Stepwise changes to a minibinder against UPF0102 protein C7293_05815

Target, UPF0102 protein C7293_05815 from Cyanobacteriota: MTAELSKTELGTLGETLVANWLQSQGWRPCDRQWHCRWGELDLVMAKGPANRDGQLAFVEVKTRSQGNWDAYGLMAITRSKQAKLWKAAQLYLLKHPQWAEATCCFDVALVACRHQAGGAPPTSPNPARQMALDDRRYLVLQDYIDNAFDVPGR

Starting binder, 80 residues: MLRIDEEQFEKMDPESKKIAKKIYERMLNSKAKTYDAFVDDFIDILEELLEDEDDRNIKIMNLFRPSLFELYEEVLKKHQ

A model of the two together, with the target as the first chain:
């Protein structure tokens, strides 16, 4: 199959890469592509119990179809997007009251799509940060920015 | 107010208190049969009373979020 991946398909694969990497770091998936009237959350990941000792991460995954994220592409999510993510996260917490006392954070994952001859991703010190797409391409988690922006209010 | 943090409520400005009381009273009369529907009722009332960019949304959300499920359980029980 030589068909090009759509932007949506590539984004979904980027989310899979990030979710798998976070699982290797001790996080577990709660929800993915969670939609509500106020927006969408790409990944919701948890660590620890569903109480004040636990953590909940709302992870925004940005996947670029070609090239690396440059210095300007590493910029934080816009203020408008931050507000939308915050509102969506609040509705998530309302609908999942077991997480009401957990520590919450907003993270950003930057995923790049790269070309390679021969199909296999290059050798890496952290192979969980890569995944093969096909004979010519692979995804890499280029950067993971924890606590990329603060939650307004308490 | 049942299941609402009284300390946090008393710290609010008068207009926010008025809005919180109105939301609370309407939630007591909610006919929702599921918690999802109860949350939707809460959000509908919030959007009716406040513009999207109003900072009071944050205060109201913070007041209700920790105890909305317990409020739902009390309201559901009362209407059985």
């Amino acid at each position: 199959m030589t068909a090009e991946l759509s932007k949506t398909e590539l984004g979904t694969l980027g989310e899979t890469l990030v979710a798998n990497w976070l699982q290797s770091q001790g996080w577990r998936p709660c929800d993915r592509q969670w939609h509500c009237r106020w927006g969408e959350l790409d990944l919701v990941m948890a660590k620890g119990p569903a109480n004040r000792d636990g953590q909940l991460a709302f992870v925004e995954v940005k996947t670029r179809s070609q090239g690396n994220w440059d210095a300007y592409g590493l910029m934080a999510i816009t203020r408008s997007k931050q507000a939308k993510l915050w509102k969506a996260a609040q509705l998530y917490l309302l609908k999942h009251p077991q997480w009401a006392e957990a520590t919450c954070c907003f993270d950003v994952a930057l995923v790049a799509c790269r070309h390679q001859a021969g199909g296999a991703p290059p050798t890496s010190p952290n192979p969980a940060r890569q995944m093969a797409l096909d004979d010519r391409r692979y995804l890499v988690l280029q950067d993971y920015i924890d606590n990329a922006f603060d939650v307004p209010g308490r | 107010m049942l299941r609402i943090d009284e300390e946090q409520f008393e710290k609010m400005d008068p207009e926010s208190k008025k809005i919180a009381k109105k939301i609370y009273e309407r939630m007591l009369n909610s006919k929702a049969k599921t918690y999802d529907a109860f949350v939707d009722d809460f959000i509908d009332i919030l959007e009716e009373l406040l513009e999207d960019e109003d900072d009071r949304n944050i205060k109201i959300m913070n007041l209700f979020r920790p105890s909305l499920f317990e409020l739902y359980e009390e309201v559901l029980k009362k209407h059985q």

The site centred on a helical stretch of the target from Ala83 to Ala100, flanked by loops carrying Arg37, Trp38 and Pro152. It mixed hydrophobic surface (Trp38, Trp86, Leu91, Leu94) with positive charges (Arg37, Lys87, Lys95), and the binder met it with helices 3, 4 and 5. All structures and outcomes here were computed, not measured, and real binding may differ.

Step 1 made three changes to the starting binder: Ile43Leu, Met61Glu and Phe69Met. Ile43 in helix 3 had touched target Arg37, Trp38 and Leu91; Met61 in helix 4, target Trp38, Gln90 and Leu94; and Phe69 in helix 5, target Pro97. In this variant, the binder's predicted hold was far weaker. No reliable pose emerged. Burying a charge at position 61 may have been costly, though that change was not tested alone.

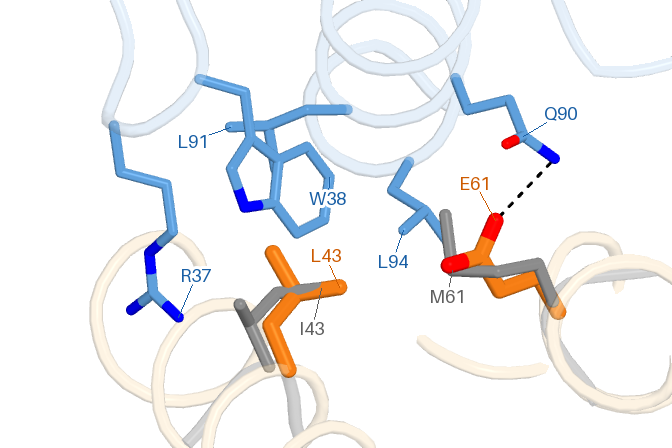
Ile43Leu and Met61Glu near target Trp38, Leu91 and Leu94, with old side chains gray, new ones orange and target residues blue. Dashes in these pictures mark polar contacts in a single prediction; the text counts only contacts that most of the models share.

Step 2 applied only Ile43Leu, at the position facing target Arg37, Trp38 and Leu91. Modelled in complex with the target, the variant seemed a weaker binder than the start. Leucine reached the same three residues. It matches isoleucine in size but branches differently, which suggested a spot sensitive to shape.

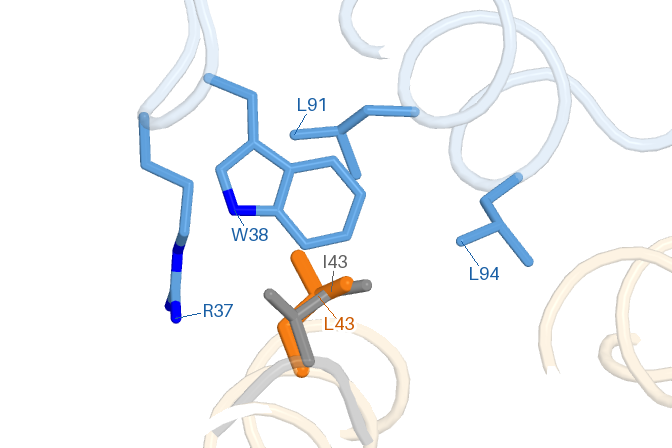
Ile43Leu beside target Arg37, Trp38, Leu91 and Leu94.

Step 3 tried Pro66Lys in the loop between helices 4 and 5, where proline had grazed target Ala100. The change was predicted to be an improvement, and the variant became the current lead. Lysine lay against target Ala100 and Glu101. Elsewhere, binder Asp54 replaced Asp52 in a salt bridge to target Lys87, which binder Asn57 now also touched, while the Asp40 bridge to target Arg37 and the Arg65 hydrogen bond to target Gln90 disappeared. A longer side chain or a freer backbone may have let the binder resettle.

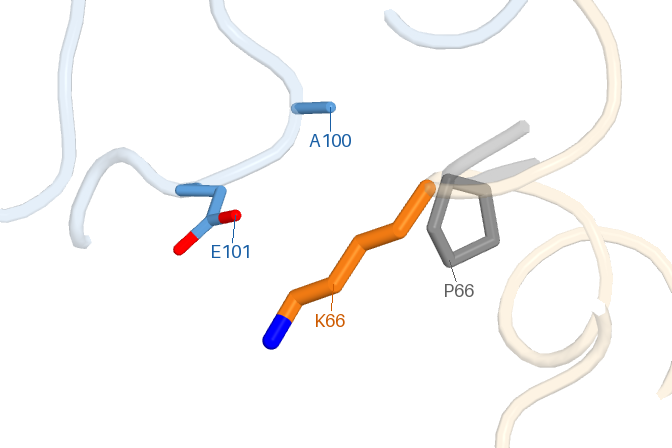
Pro66Lys next to target Ala100 and Glu101.

Step 4 introduced Asp36Ile in helix 3, where aspartate had rested against target Lys95 in a salt bridge. The computed outcome was a binder on par with the current lead. Isoleucine still touched Lys95, although binder Tyr35 lost its packing against target Leu94 and Lys95. This charge pair seemed dispensable, perhaps because binder Asp40 also paired with that lysine.

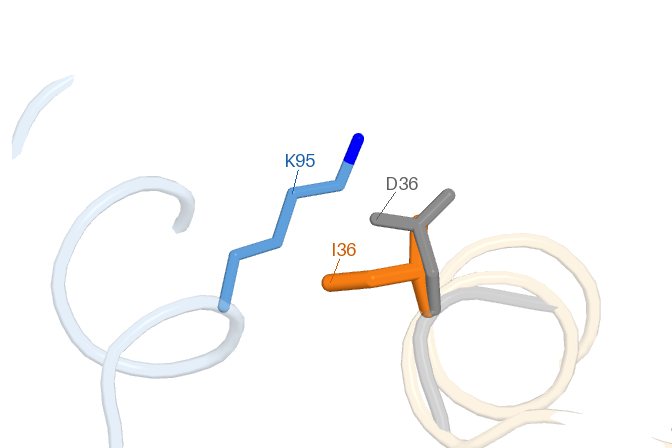
Asp36Ile alongside target Lys95.

Step 5 combined Asp54Glu, Ile58Thr and Lys66Arg. In helix 4, Asp54 had bridged to target Lys84 and Lys87, and Ile58 had contacted target Ala83, Trp86, Lys87, Gln90 and Pro152. Lys66 had met target Ala100 and Glu101. My reading of the prediction was that binding stayed about the same. Glu54 kept the Lys87 bridge, Thr58 touched Trp86 and hydrogen-bonded to Gln90, and Arg66 retained Glu101. The new hydrogen bond and a restored bridge from binder Asp40 to target Arg37 may have offset the lost packing.

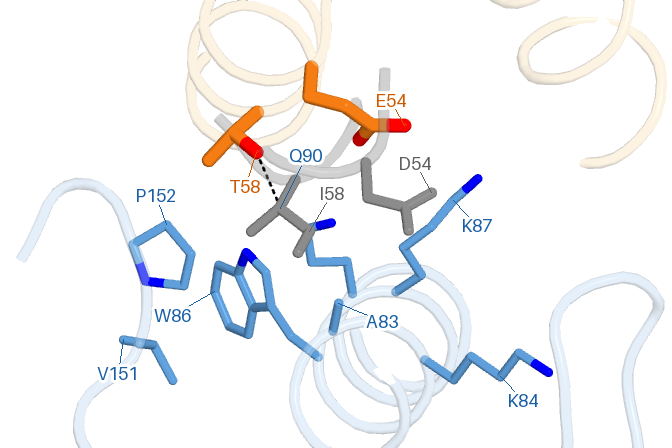
Ile58Thr and Asp54Glu among target Lys84, Trp86, Lys87 and Gln90.

Step 6 brought together Val39Arg, Ile58Gln and Lys66Phe. Val39 in helix 3 had leaned on target Leu94 and Lys95, Ile58 on the patch around target Trp86, and Lys66 on target Ala100 and Glu101. The changes rendered the modelled binder much less sticky toward the target. It could not be placed with confidence. A long, positive arginine beside target Leu94 and Lys95 was one plausible cause.

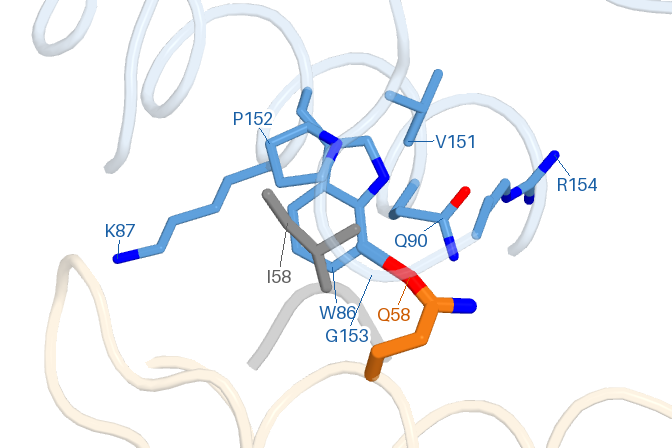
Ile58Gln near target Trp86, Lys87, Gln90 and Pro152.

Step 7 tested Asp44Glu, Asp54Glu and Ile58Val. Asp44 in helix 3 had paired with target Arg37 and Asp54 with target Lys84 and Lys87, while Ile58 had covered the Trp86 patch. The binder's expected hold was weaker in this variant. Glu44 had no lasting partner, Glu54 only brushed target Ala83 and Lys87, and Val58 kept just Trp86. Preserving charge had not preserved the salt bridges, possibly because the longer acids fitted poorly alongside reduced packing at position 58.

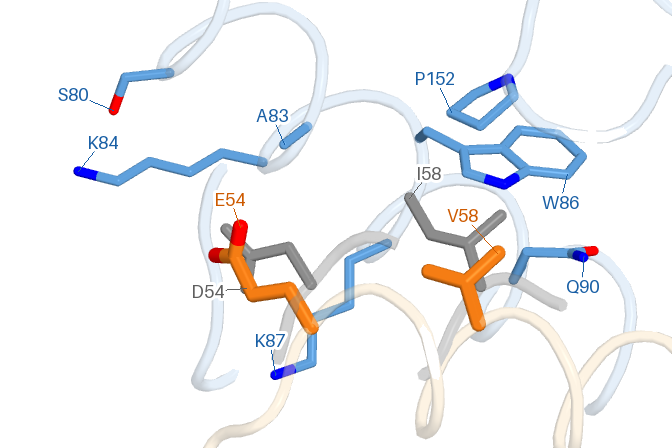
Ile58Val and Asp54Glu facing target Ala83, Lys84, Trp86 and Lys87.

Step 8 made the single change Lys66Leu, where lysine had touched target Ala100 and Glu101. Modelled with the target, this variant seemed no different as a binder, and the current lead kept lysine. Leucine made both contacts, so the gain in step 3 probably came from added reach or the removal of proline, with little owed to charge.

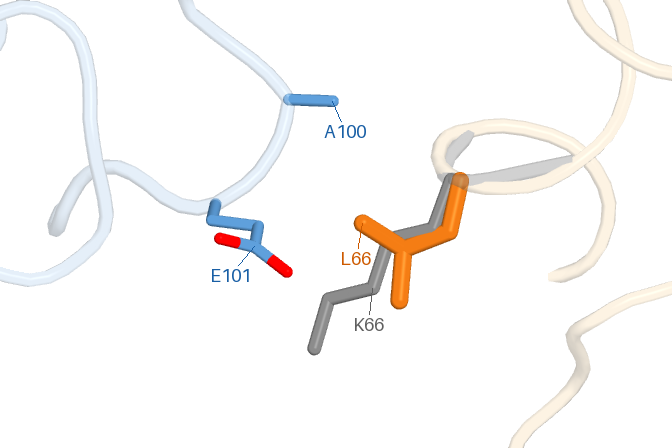
Lys66Leu beside target Ala100 and Glu101.

Step 9 comprised Tyr35Gln, Asp55Gly and Met61Tyr. Tyr35 in helix 3 had hydrogen-bonded to the backbone of target Leu94 and lain across Leu94, Lys95 and Pro97. Asp55 had skimmed target Ala83 and Pro152, and Met61 had nestled among target Trp38, Lys87, Gln90 and Leu94. By the prediction, this was a large setback. No dependable complex resulted. The missing ring, a helix-loosening glycine or a rigid tyrosine in place of flexible methionine could each have contributed.

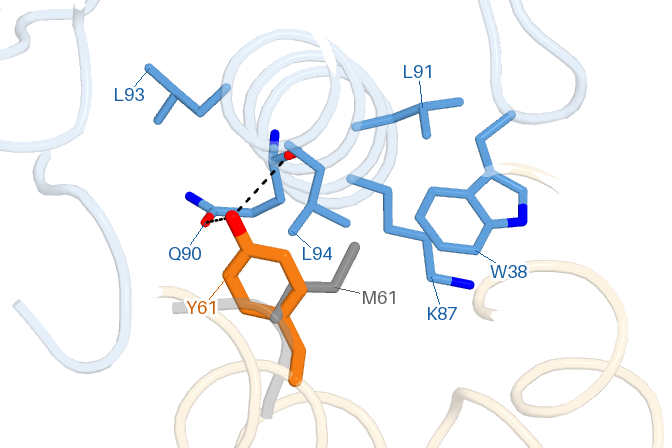
Met61Tyr among target Trp38, Lys87, Gln90 and Leu94.

Step 10 applied Asp44Ser, Ile58Leu and Leu68Tyr. Asp44 had bridged to target Arg37, Ile58 had sat on the Trp86 patch, and Leu68 in helix 5 had touched target Leu94. The computed outcome was a binder far looser than the current lead. Ser44 lost the bridge, Leu58 kept most of the patch, and Tyr68 still met Leu94, but binder Met61 no longer did. The lost charge pair, or tyrosine crowding the methionine, might account for this.

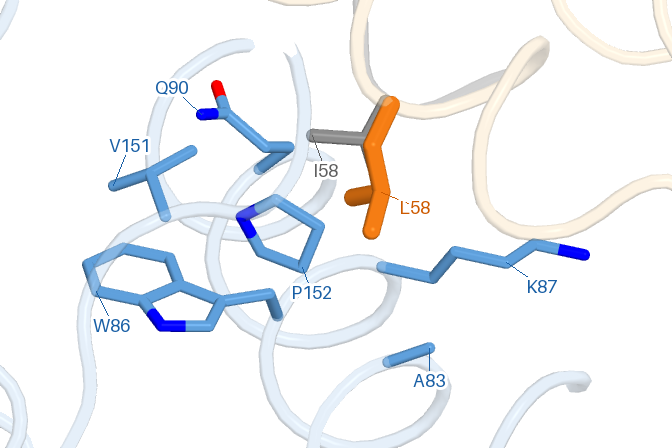
Ile58Leu against target Ala83, Trp86, Lys87 and Pro152.

Step 11 combined Ile43Gln, Asp54Glu and Arg65Trp. Ile43 had contacted target Arg37, Trp38 and Leu91, and Asp54 target Lys84 and Lys87. Arg65 in helix 4 had lain along target Leu93 and Ala100, hydrogen-bonding to the latter's backbone. I took the prediction to mean greatly weakened binding. The pose was too uncertain to assign contacts. A polar group at position 43 or a bulky ring at 65 may have fitted badly.

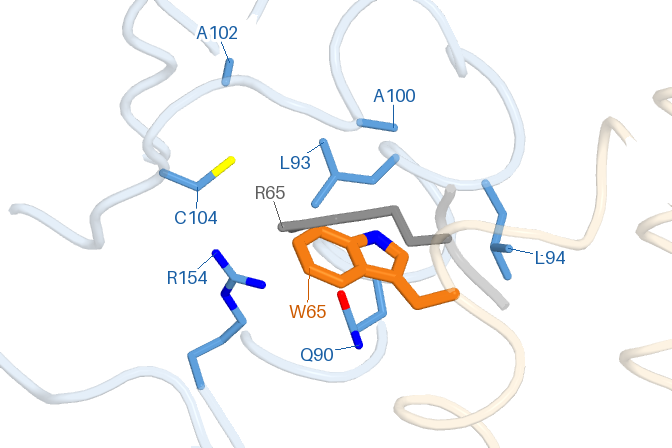
Arg65Trp near target Gln90, Leu93, Leu94 and Ala100.

Step 12 tried Ile43Ala, Glu47Asp and Asn62Met. Ile43 had touched target Arg37, Trp38 and Leu91. Glu47, a turn along helix 3, had bridged to Arg37 and both touched and hydrogen-bonded to Trp38, while Asn62 in helix 4 had scarcely reached target Gln90. These changes made the modelled binder stickier, and all three passed into the current lead. Ala43 gave up only Leu91, Asp47 kept the glutamate's interactions, and Met62 settled against Gln90. Binder Asp40 gained a backbone hydrogen bond with target Arg37, and binder Leu46 reached target Trp38. Shorter side chains may have let helix 3 approach that loop, though no single change could be credited.

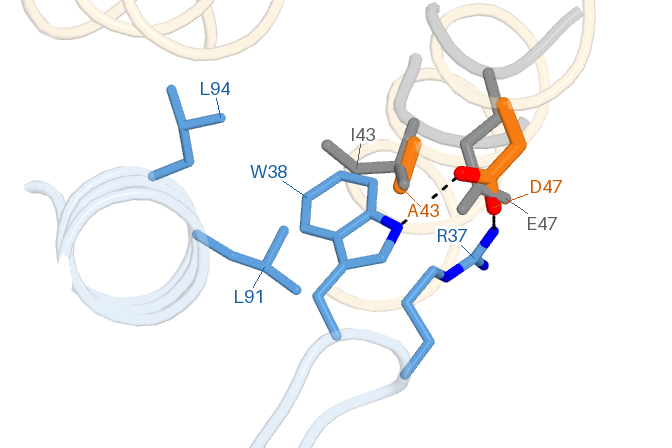
Ile43Ala and Glu47Asp beside target Arg37, Trp38 and Leu91.

Step 13 placed Thr34Glu in a binder loop, where threonine had made no consistent contact with the target. The binder's predicted hold was essentially unchanged. Glutamate found no partner either, presumably because it lay outside the interface.

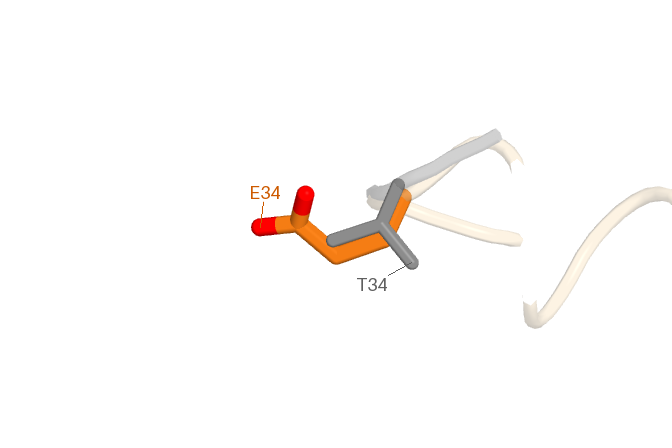
Thr34Glu, with no target residue near enough to draw.

Step 14 introduced Ala43Met, Leu68Tyr and Phe69Ile. Ala43 had touched target Arg37 and Trp38, Leu68 target Leu94, and Phe69 target Pro97. In the modelled complex, the variant appeared a much weaker binder. Met43 added target Leu91 and Tyr68 kept Leu94, but Ile69 hardly reached Pro97, and binder Tyr35 and Val39 stopped packing against Leu94. Extra bulk at 43 or 68 may have wedged helix 3 away.

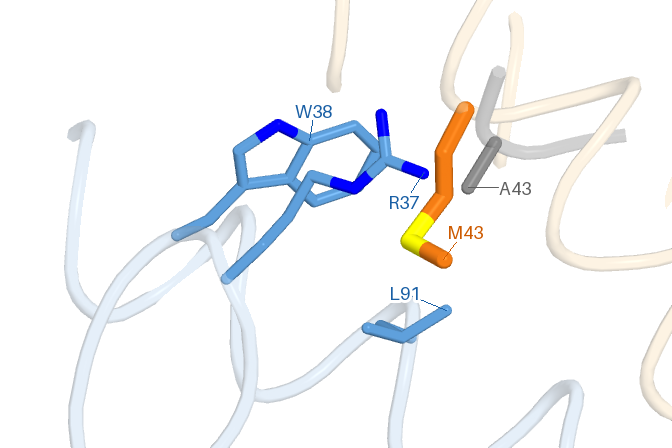
Ala43Met facing target Arg37, Trp38 and Leu91.

Step 15 tested Asp44Glu, Asp47Pro and Asp54Glu. Asp44 and Asp47 had both paired with target Arg37, Asp47 had also engaged target Trp38, and Asp54 had paired with target Lys87. The set was predicted to be a major setback. Glu44 kept its bridge, but Pro47 made no stable contact and Glu54 shifted to target Pro152. Proline removed the carboxylate and may have distorted helix 3, consistent with binder Asp40 and Ala43 also losing contacts with target Arg37.

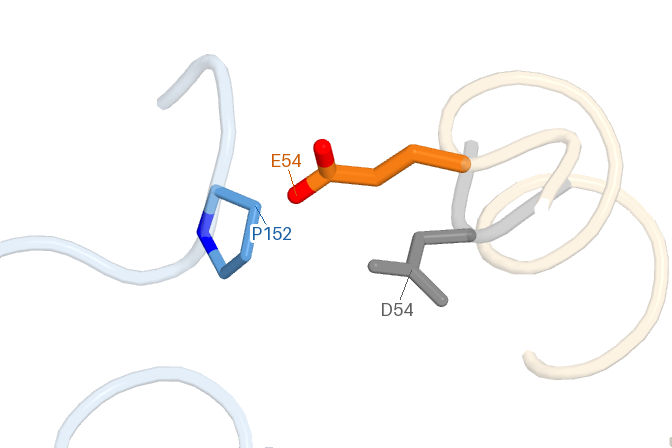
Asp54Glu near target Pro152, with the old binder overlaid on the new pose.

Step 16 brought in Ala32Ile, Asn57Ser and Phe69Pro. Ala32, in a loop, had lacked a regular partner, while Asn57 in helix 4 had touched target Lys87 and Phe69 target Pro97. The binder came out computationally level with the current lead. Ile32 stayed clear of the target, and Ser57 and Pro69 kept their predecessors' contacts, which suggested tolerant positions. Binder Tyr35 lost some packing without evident cost.

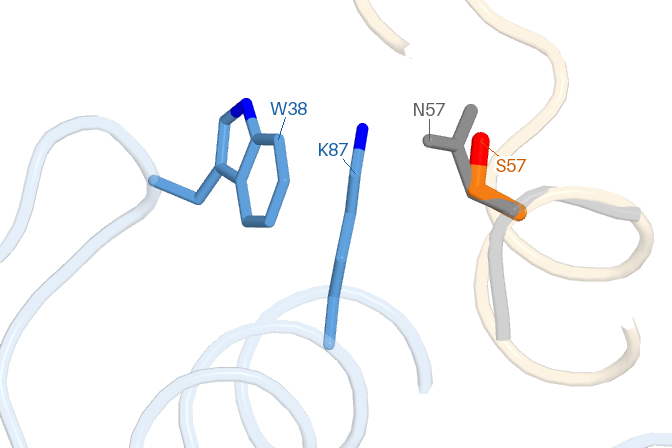
Asn57Ser near target Trp38 and Lys87.

Step 17 combined Tyr35Arg, Asp47Ile and Met62Arg. Tyr35 had engaged target Leu94, Lys95 and Pro97, Asp47 target Arg37 and Trp38, and Met62 target Gln90. My guess from the prediction was that binding weakened greatly. Arg35 held no steady contact, Ile47 kept its packing without the polar bonds, and Arg62 merely grazed target Gly153. Adding two positive charges and removing a negative one probably suited this basic site poorly.

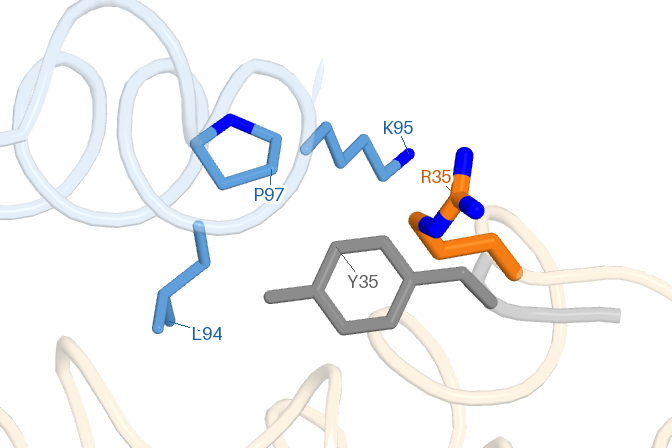
Tyr35Arg with target Leu94, Lys95 and Pro97.

Step 18 made the single change Ala43His, where alanine had rested against target Arg37 and Trp38. It left the modelled binder far less sticky. Histidine kept both contacts and added target Leu91, but binder Tyr35 lost packing against target Leu94 and Lys95, and binder Asp36 lost its bridge to Lys95. Similar losses had been harmless in step 4, so the likelier cause was a bulky, polar ring in a tight space.

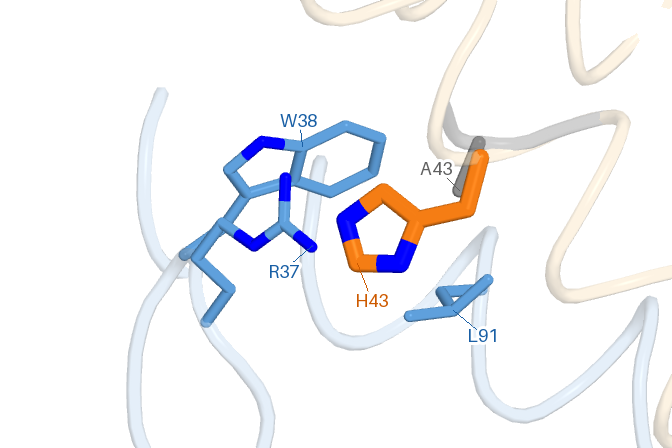
Ala43His beside target Arg37, Trp38 and Leu91.

The best design overall came from step 12. It carried Ile43Ala, Glu47Asp, Asn62Met and Pro66Lys, had a confidently modelled interface, and was predicted to bind far better than the start.

Final binder: MLRIDEEQFEKMDPESKKIAKKIYERMLNSKAKTYDAFVDDFADILDELLEDEDDRNIKIMMLFRKSLFELYEEVLKKHQ

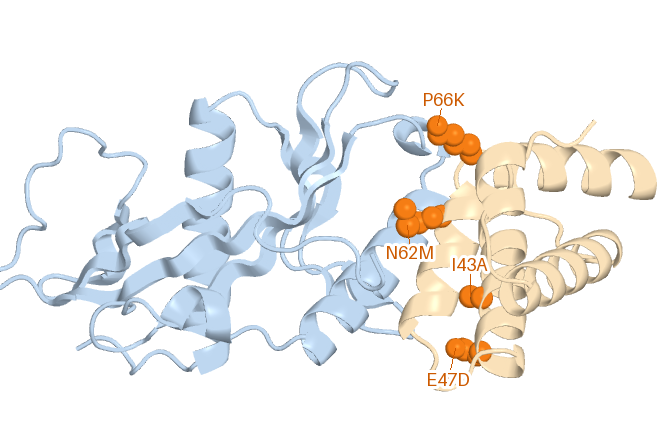
The whole final complex, with the target pale blue, the binder pale orange and side chains that differ from the start as orange spheres.

Taken together, the predictions favored a binder that met the target's positive charges with acids: Asp44 and Asp47 for target Arg37, Asp54 for target Lys87, and Asp40 for target Lys95. Between these, the best design covered target Leu94 and Trp38 with hydrophobic Tyr35, Val39, Phe42, Leu46, Met61 and Leu68, and set Ile58 on target Trp86, Met62 on target Gln90 and Arg65 on target Leu93 and Ala100. Most of these assignments rested on modelled contacts or grouped changes.

Single changes gave the clearest guidance. Binder position 43 favored alanine over histidine and isoleucine over leucine, with small alanine in the best design, while position 66 did about as well with leucine as with lysine and worse with proline. Positions 32, 34, 36 and 57 tolerated what was tried. The predictions went against variants with added bulk at 43 or 68, arginine at 35 or 39, a charged or aromatic residue at 61, or no acid at 44 or 47.